# Fitting a nanobody to a MarR family regulator

A surface that mixes exposed leucines with charged side chains and open backbone groups poses a chemical problem: a binder must cover the greasy parts without stranding polar groups away from water. Here that surface spans helices and strands of a MarR family EPS-associated transcriptional regulator from Pseudomonadota. All structures and binding effects below are inferred by computation, not observed.

Target sequence: MTPAEQVHLRILRIVEEEPQINQRQLAERLGASLGKTNYLLKALLNKGYIKAGSFLRAEDKLKYAYLLTPEGLGAKLRLTRNYLARKEEEYVAMKVEIERMRAELAAQDDQGKETKH

Starting nanobody: QLQLQESGPGLVKPSETLSLTCTVSGGSVSIEFVAWGWIRQPPGKGLEWIGHILNGEYTNYEPSLENRVTISVDTSKNQFSLKLSSVTAADTAVYYCARLDMEDGEYHRGQGTLVTVSS

Predicted starting complex, target first:
């Protein structure tokens, strides 16, 4: 799963949770510039995963919402499965690394050499 | 300062196409992530959303109007337009063009133009 795909998944989730999010707020949520955020949104529009909707609010003001298309919902599910699989692999690898470091420290203590902090 | 001005015929015959233009001044119609839209208010009724165009390309229309509506942009004249085909008396309304900035949520609406559909 590429970094770009991870960001696409984050955007699809944010849009589903907060359809009326503005681009400044989305940029803050992503830790990205407005320009990069606009580029990423444009990519999802081009793929047909999201569309922009307008609606009238109680004040007779036009408001804006992002909407996930059926294709966008399908992409979100697929990317969620891929992300989960990658995170499970990272968890297993981290667990193995932690056990290796514990064994290394135990071996150093048994030999009566240097103690690490 | 941003201004939006509607123009077009005030009288349209039934079954013909209603055509309106919005002239944008004090800003560019080509700006990304600004929705250029049309709304209307029929006599004695509330405001109704018609649709918009985003980035000169991504259109979204009210579902009940979708097969009759076209919104487009003319960058050379700094204008965007509405075409509503096959009009009936139910399409008589004050029509407003609007600008919604997606970056900050700023909303601007024109002063409106009455279009009457009548024989």
């Amino acid at each position: 799963m590429t970094p770009a795909e991870q960001v696409h998944l984050r955007i699809l989730r944010i849009v589903e949770e907060e359809p009326q999010i503005n681009q400044r707020q989305l940029a803050e949520r992503l830790g990205a510039s407005l320009g990069k955020t606009n580029y990423l949104l444009k990519a999802l529009l081009n793929k047909g995963y999201i569309k922009a909707g307008s609606f009238l609010r109680a004040e007779d003001k036009l408001k804006y919402a992002y909407l996930l298309t059926p294709e966008g919902l399908g992409a979100k599910l697929r990317l969620t499965r891929n992300y989960l699989a990658r995170k499970e692999e990272e968890y297993v690898a981290m667990k193995v690394e932690i056990e290796r470091m514990r064994a290394e420290l135990a071996a150093q203590d048994d030999q009566g050499k240097e103690t690490k902090h | 300062q941003l201004q939006l001005q509607e123009s077009g015929p005030g009288l349209v015959k039934p079954s013909e196409t209603l055509s309106l233009t919005c002239t944008v001044s004090g800003g560019s119609v080509s700006i990304e992530f600004v929705a250029w839209g049309w709304i209307r208010q029929p006599p004695g009724k509330g405001l109704e959303w018609i649709g918009h165009i985003l980035n000169g390309e991504y259109t979204n229309y009210e579902p009940s109007l979708e097969n009759r509506v076209t919104i487009s942009v003319d960058t050379s004249k700094n204008q965007f337009s509405l075409k509503l085909s096959s009009v009936t008396a139910a399409d008589t309304a004050v029509y407003y063009c609007a600008r919604l900035d997606m970056e900050d949520g700023e909303y601007h609406r024109g002063q409106g133009t009455l279009v009457t559909v009548s024989s």

Numbering runs sequentially along each chain, without an antibody scheme. Each candidate makes substitutions in the nanobody and is compared with the working design, the best so far. Only improvements are carried forward.

## 1. Aspartate in place of Tyr58

Tyr58, in the binder's CDR2 loop, rests against target Leu45 and hydrogen-bonds to Asn46. With aspartate, predicted affinity falls. No reliable pose emerges, but a short, charged side chain is probably a poor cover for leucine.

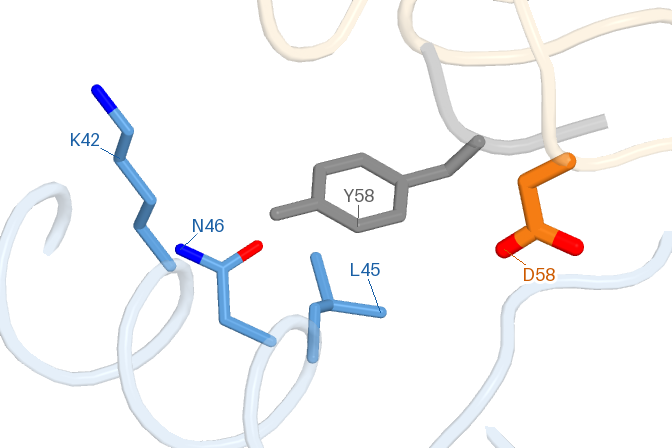
Aspartate (orange) in place of Tyr58 (gray), with target Lys42, Leu45 and Asn46 (blue). Throughout, dashed lines are the polar contacts of just the one model drawn; only those that persist from model to model count as bonds in the text.

## 2. Isoleucine in place of Phe33, methionine in place of Leu54

Phe33 in CDR1 nestles among target Gln23, Asn38, Leu41, Lys42 and Leu45, while Leu54 in CDR2 grazes target Leu45 and Ala52. Predicted affinity falls sharply. The complex cannot be modelled confidently. Losing the ring is a plausible cause, though the two substitutions are not separated.

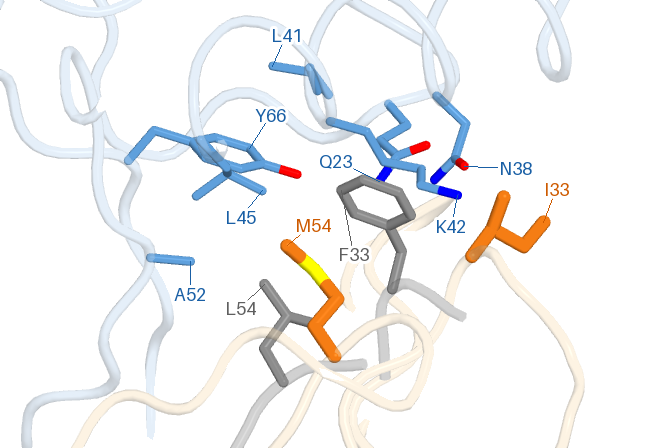
Isoleucine and methionine in place of Phe33 and Leu54, near target Leu41, Leu45 and Ala52.

## 3. Valine in place of Leu100

Leu100 in CDR3 lies against target Leu62, Lys63 and Tyr64. Predicted affinity holds about level, so leucine stays. The shorter valine reaches only Tyr64, while binder Asn60 gains contact with target Lys51. Leucine's extra reach appears dispensable.

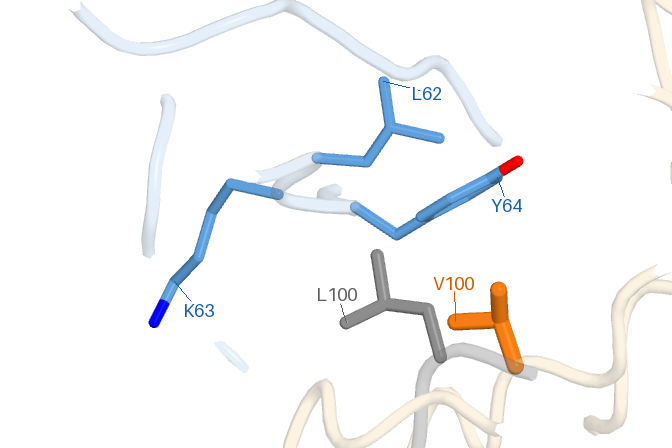
Valine in place of Leu100, with target Leu62, Lys63 and Tyr64.

## 4. Glutamine in place of Asn60, threonine in place of Asp104

Asn60 in CDR2 hydrogen-bonds to the backbone of target Ala52, and Asp104 in CDR3 skims target Asn22 and Arg24. By the model, this candidate is about as likely to bind. Both new residues only brush the target, suggesting that the lost hydrogen bond contributes little.

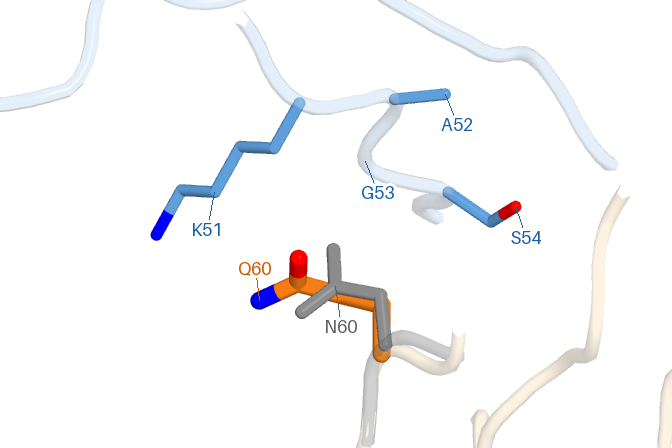
Glutamine in place of Asn60, with target Lys51, Ala52 and Gly53.

## 5. Leucine in place of Phe33, phenylalanine in place of Leu100

Binder Phe33 covers the target helix around Leu41, and binder Leu100 meets the strand around Tyr64. The swap is far less likely to bind, by the model, and yields no trustworthy pose. Both candidates lacking Phe33 fare badly, which hints that its broad, flat ring matters, although each carries a second substitution.

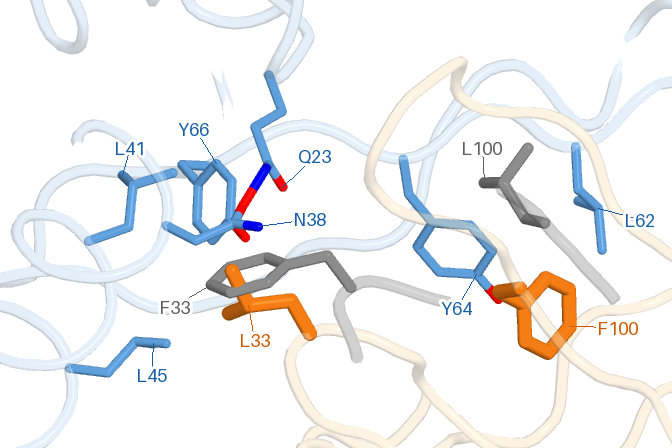
Leucine and phenylalanine in place of Phe33 and Leu100, near target Leu41, Leu45 and Tyr64.

## 6. Threonine in place of Tyr58

Binder Tyr58 touches target Leu45 and Asn46. Predicted affinity falls with threonine. It makes no lasting contact, although binder Trp49 gains a hydrogen bond to target Ser54. Since neutral threonine and charged aspartate both lose ground, insufficient reach is the likelier common cause.

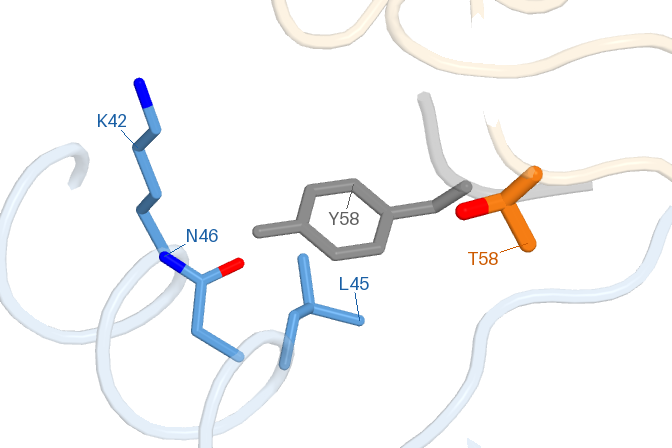
Threonine in place of Tyr58, with target Leu45 and Asn46.

## 7. Valine in place of Glu103

Glu103 in CDR3 leans on target Leu34. Predicted affinity rises sharply, and this candidate becomes the working design.

Val103 touches target Arg24 and Leu34, and its backbone hydrogen-bonds to that of target Gln23. Valine probably spares the cost of stripping water from a carboxylate beside leucine. Its branched shape also favors an extended backbone, which may help the chains pair.

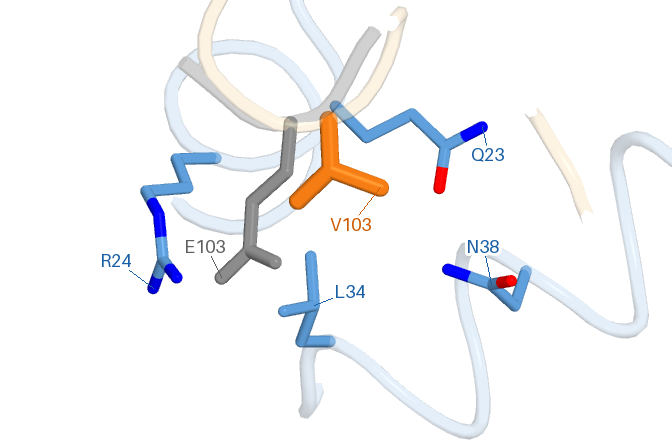
Valine in place of Glu103, with target Gln23, Arg24 and Leu34.

## 8. Valine in place of His52, arginine in place of Tyr107

His52 in CDR2 hydrogen-bonds to target Ser54 and the Ala52 backbone. Tyr107 in CDR3 lies against target Lys61 and Leu62. Predicted affinity falls.

Val52 touches target Phe55, Arg107 bonds to the backbone of target Asp60, and several neighboring contacts shift. Valine's side chain cannot replace histidine's hydrogen bonds, a possible cause that this pair alone cannot establish.

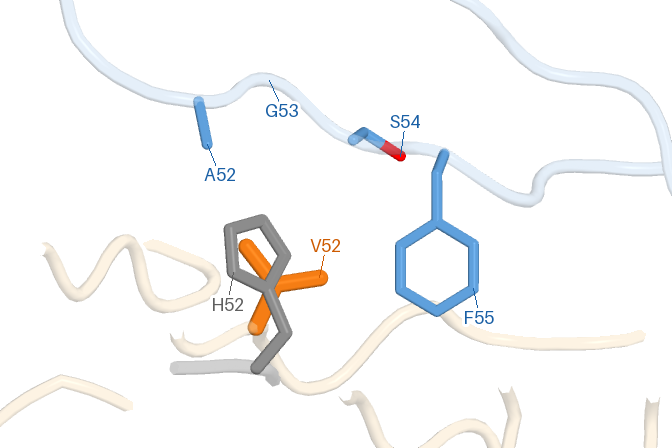
Valine in place of His52, with target Ala52, Ser54 and Phe55.

## 9. Leucine in place of Ala35, valine in place of Leu100

In the working design, Ala35 in CDR1 has no consistent partner, while binder Leu100 touches target Leu62, Lys63 and Tyr64. This candidate is more likely to bind, by the model, and both substitutions join Val103 in the working design.

Leu35 reaches target Tyr64, and Val100 retains Leu62 and Tyr64. Among other shifts, binder Leu54 settles against target Leu45. Valine alone made little difference earlier, so Leu35 may be filling spare space, perhaps helped by its smaller neighbor.

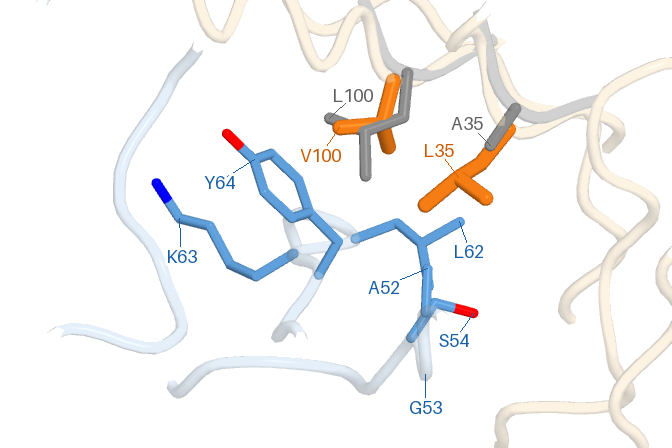
Leucine and valine in place of Ala35 and Leu100, near target Leu62 and Tyr64.

## 10. Tyrosine in place of Phe33, isoleucine in place of Leu35

Binder Phe33 contacts target Asn38, Leu41, Lys42 and Leu45, and binder Leu35 meets target Tyr64. Predicted affinity falls.

Tyr33 adds hydrogen bonds to the target helix and Ile35 still touches Tyr64, but binder Val103 loses its backbone bond to target Gln23. Either the hydroxyl or the altered branching may nudge the loops out of position.

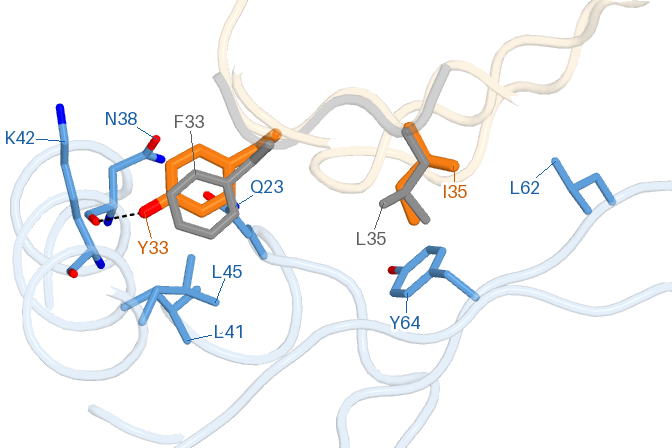
Tyrosine and isoleucine in place of Phe33 and Leu35, near target Asn38, Lys42 and Tyr64.

## 11. Arginine in place of Tyr58

Binder Tyr58 covers target Leu45 and bonds to Asn46. Predicted affinity is essentially unchanged. Arginine preserves both contacts and adds a hydrogen bond to the Leu45 backbone. Its long hydrocarbon stem apparently supplies the reach that aspartate and threonine lack.

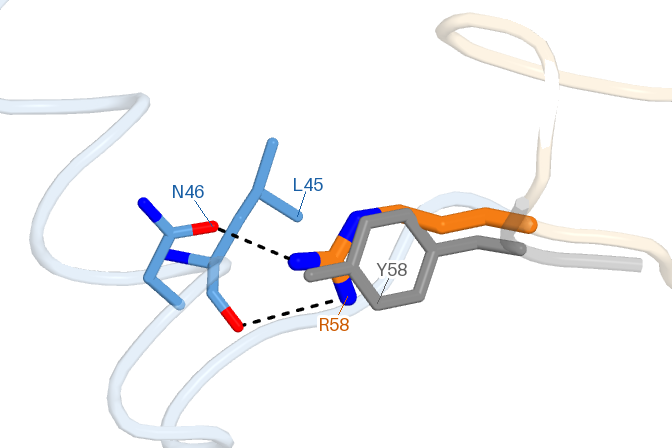
Arginine in place of Tyr58, with target Leu45 and Asn46.

## 12. Tyrosine in place of His52, glutamate in place of Asp101

Binder His52 bonds to target Ala52 and Ser54, while Asp101 in CDR3 just brushes target Tyr64. Predicted affinity falls steeply.

Tyr52 keeps the Ala52 bond but loses the one to Ser54, and Glu101 remains peripheral. Binder Asp104 gains a salt bridge to target Arg24, yet packing elsewhere is lost. The larger ring may disturb the fit, though glutamate could share the blame.

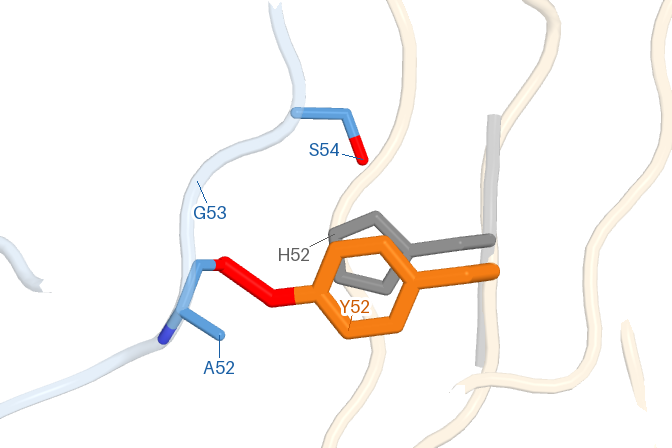
Tyrosine in place of His52, with target Ala52, Gly53 and Ser54.

## 13. Arginine in place of Tyr107

Binder Tyr107 rests on target Lys61 and Leu62. The model finds binding about equally likely. Arginine forms a salt bridge with target Glu59 but sits near positive Lys61 and Lys63, so attraction and repulsion may cancel. This points toward Val52 as the liability in candidate 8, although the working design has since changed.

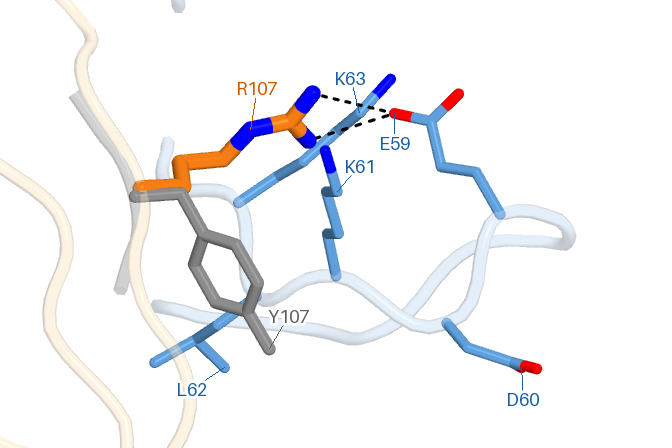
Arginine in place of Tyr107, with target Glu59, Lys61 and Lys63.

## 14. Aspartate in place of Val103

Binder Val103 pairs with the backbone of target Gln23 and Arg24 and touches Leu34. This candidate is less likely to bind, by the model. Aspartate trades those contacts for a salt bridge with Arg24. Both acidic residues trail valine here, suggesting that backbone pairing and nonpolar contact outweigh charge attraction.

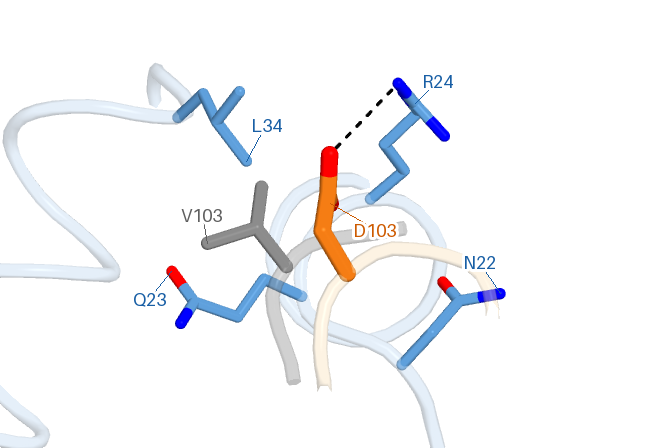
Aspartate in place of Val103, with target Gln23, Arg24 and Leu34.

## 15. Glutamine in place of His52

Binder His52 lies over target Gly53 and bonds to Ala52 and Ser54. Predicted affinity falls. Glutamine keeps both hydrogen bonds but loses the Gly53 contact, and binder Trp49 no longer bonds to Ser54. Histidine's compact ring therefore seems to matter alongside its polarity.

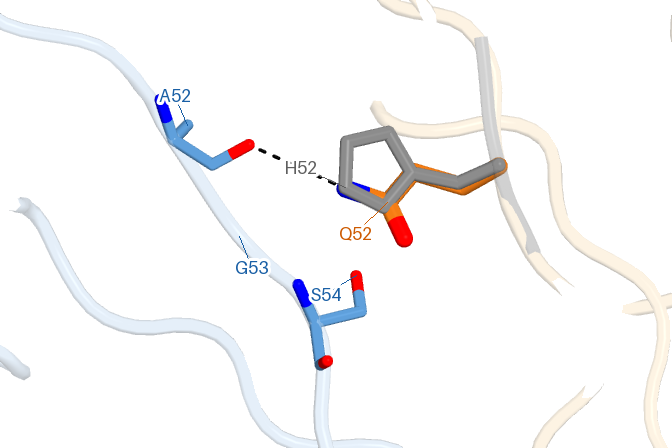
Glutamine in place of His52, with target Ala52, Gly53 and Ser54.

## 16. Phenylalanine in place of Tyr58

Binder Tyr58 offers packing to target Leu45 and a hydrogen bond to Asn46. Without the hydroxyl, predicted affinity scarcely moves. Phenylalanine keeps only the Leu45 contact, so covering that leucine appears to be this position's main job.

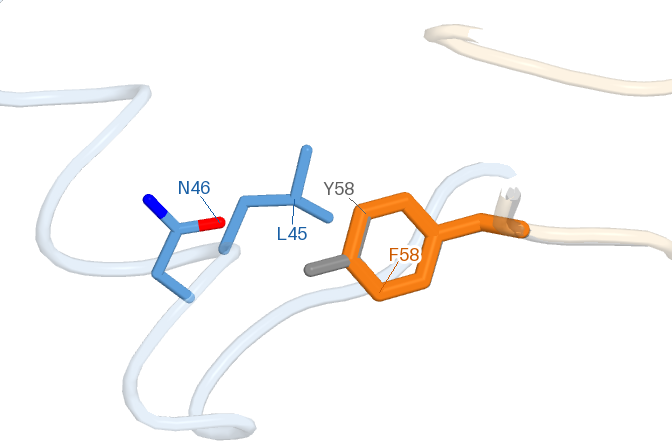
Phenylalanine in place of Tyr58, with target Leu45 and Asn46.

## 17. Glutamine in place of Glu32, leucine in place of Asn60

Glu32 in CDR1 forms a salt bridge with target Lys42, while binder Asn60 now only grazes target Ala52 and Gly53. Predicted affinity stays about the same. Gln32 hydrogen-bonds to Lys42 and Leu60 remains marginal, so a neutral partner may suffice for this lysine.

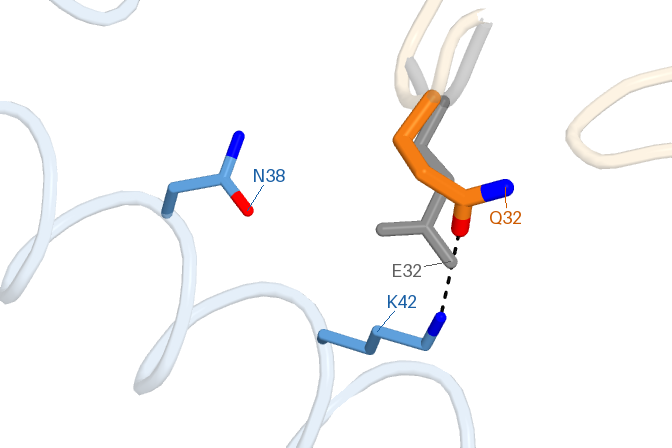
Glutamine in place of Glu32, with target Asn38 and Lys42.

## What this target wants from a binder

The best design is candidate 9, carrying Leu35, Val100 and Val103, with predicted affinity far above the starting nanobody's.

Final sequence: QLQLQESGPGLVKPSETLSLTCTVSGGSVSIEFVLWGWIRQPPGKGLEWIGHILNGEYTNYEPSLENRVTISVDTSKNQFSLKLSSVTAADTAVYYCARVDMVDGEYHRGQGTLVTVSS

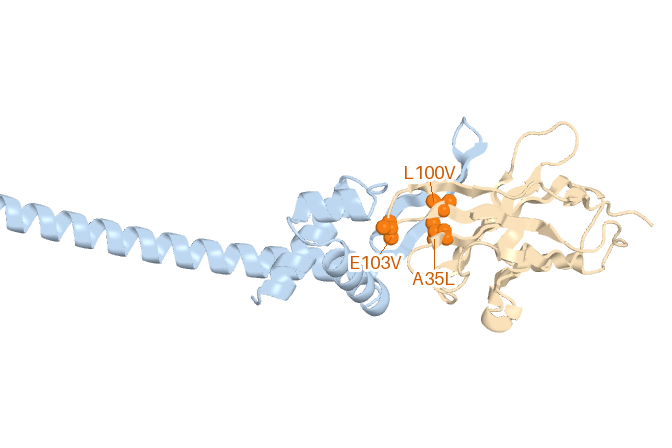
The final complex, with the target pale blue, the binder pale orange and substituted side chains as orange spheres.

Against the target's helices, the predictions favor valine at binder position 103, covering target Leu34 while pairing backbones with Gln23 and Arg24. They also favor keeping binder Phe33, though that evidence comes from paired substitutions. Position 58 needs enough reach to cover target Leu45, which tyrosine, phenylalanine and arginine all supply.

Along the strands, the predictions favor the compact, polar ring of binder His52, and the Leu35 and Val100 pair against target Tyr64. Binder positions 32, 60, 104 and 107 appear more tolerant.

The model disfavors acidic residues at 103, short side chains at 58 and the tested replacements for His52. An added salt bridge or hydrogen bond is not predicted to repay the loss of close packing or backbone pairing.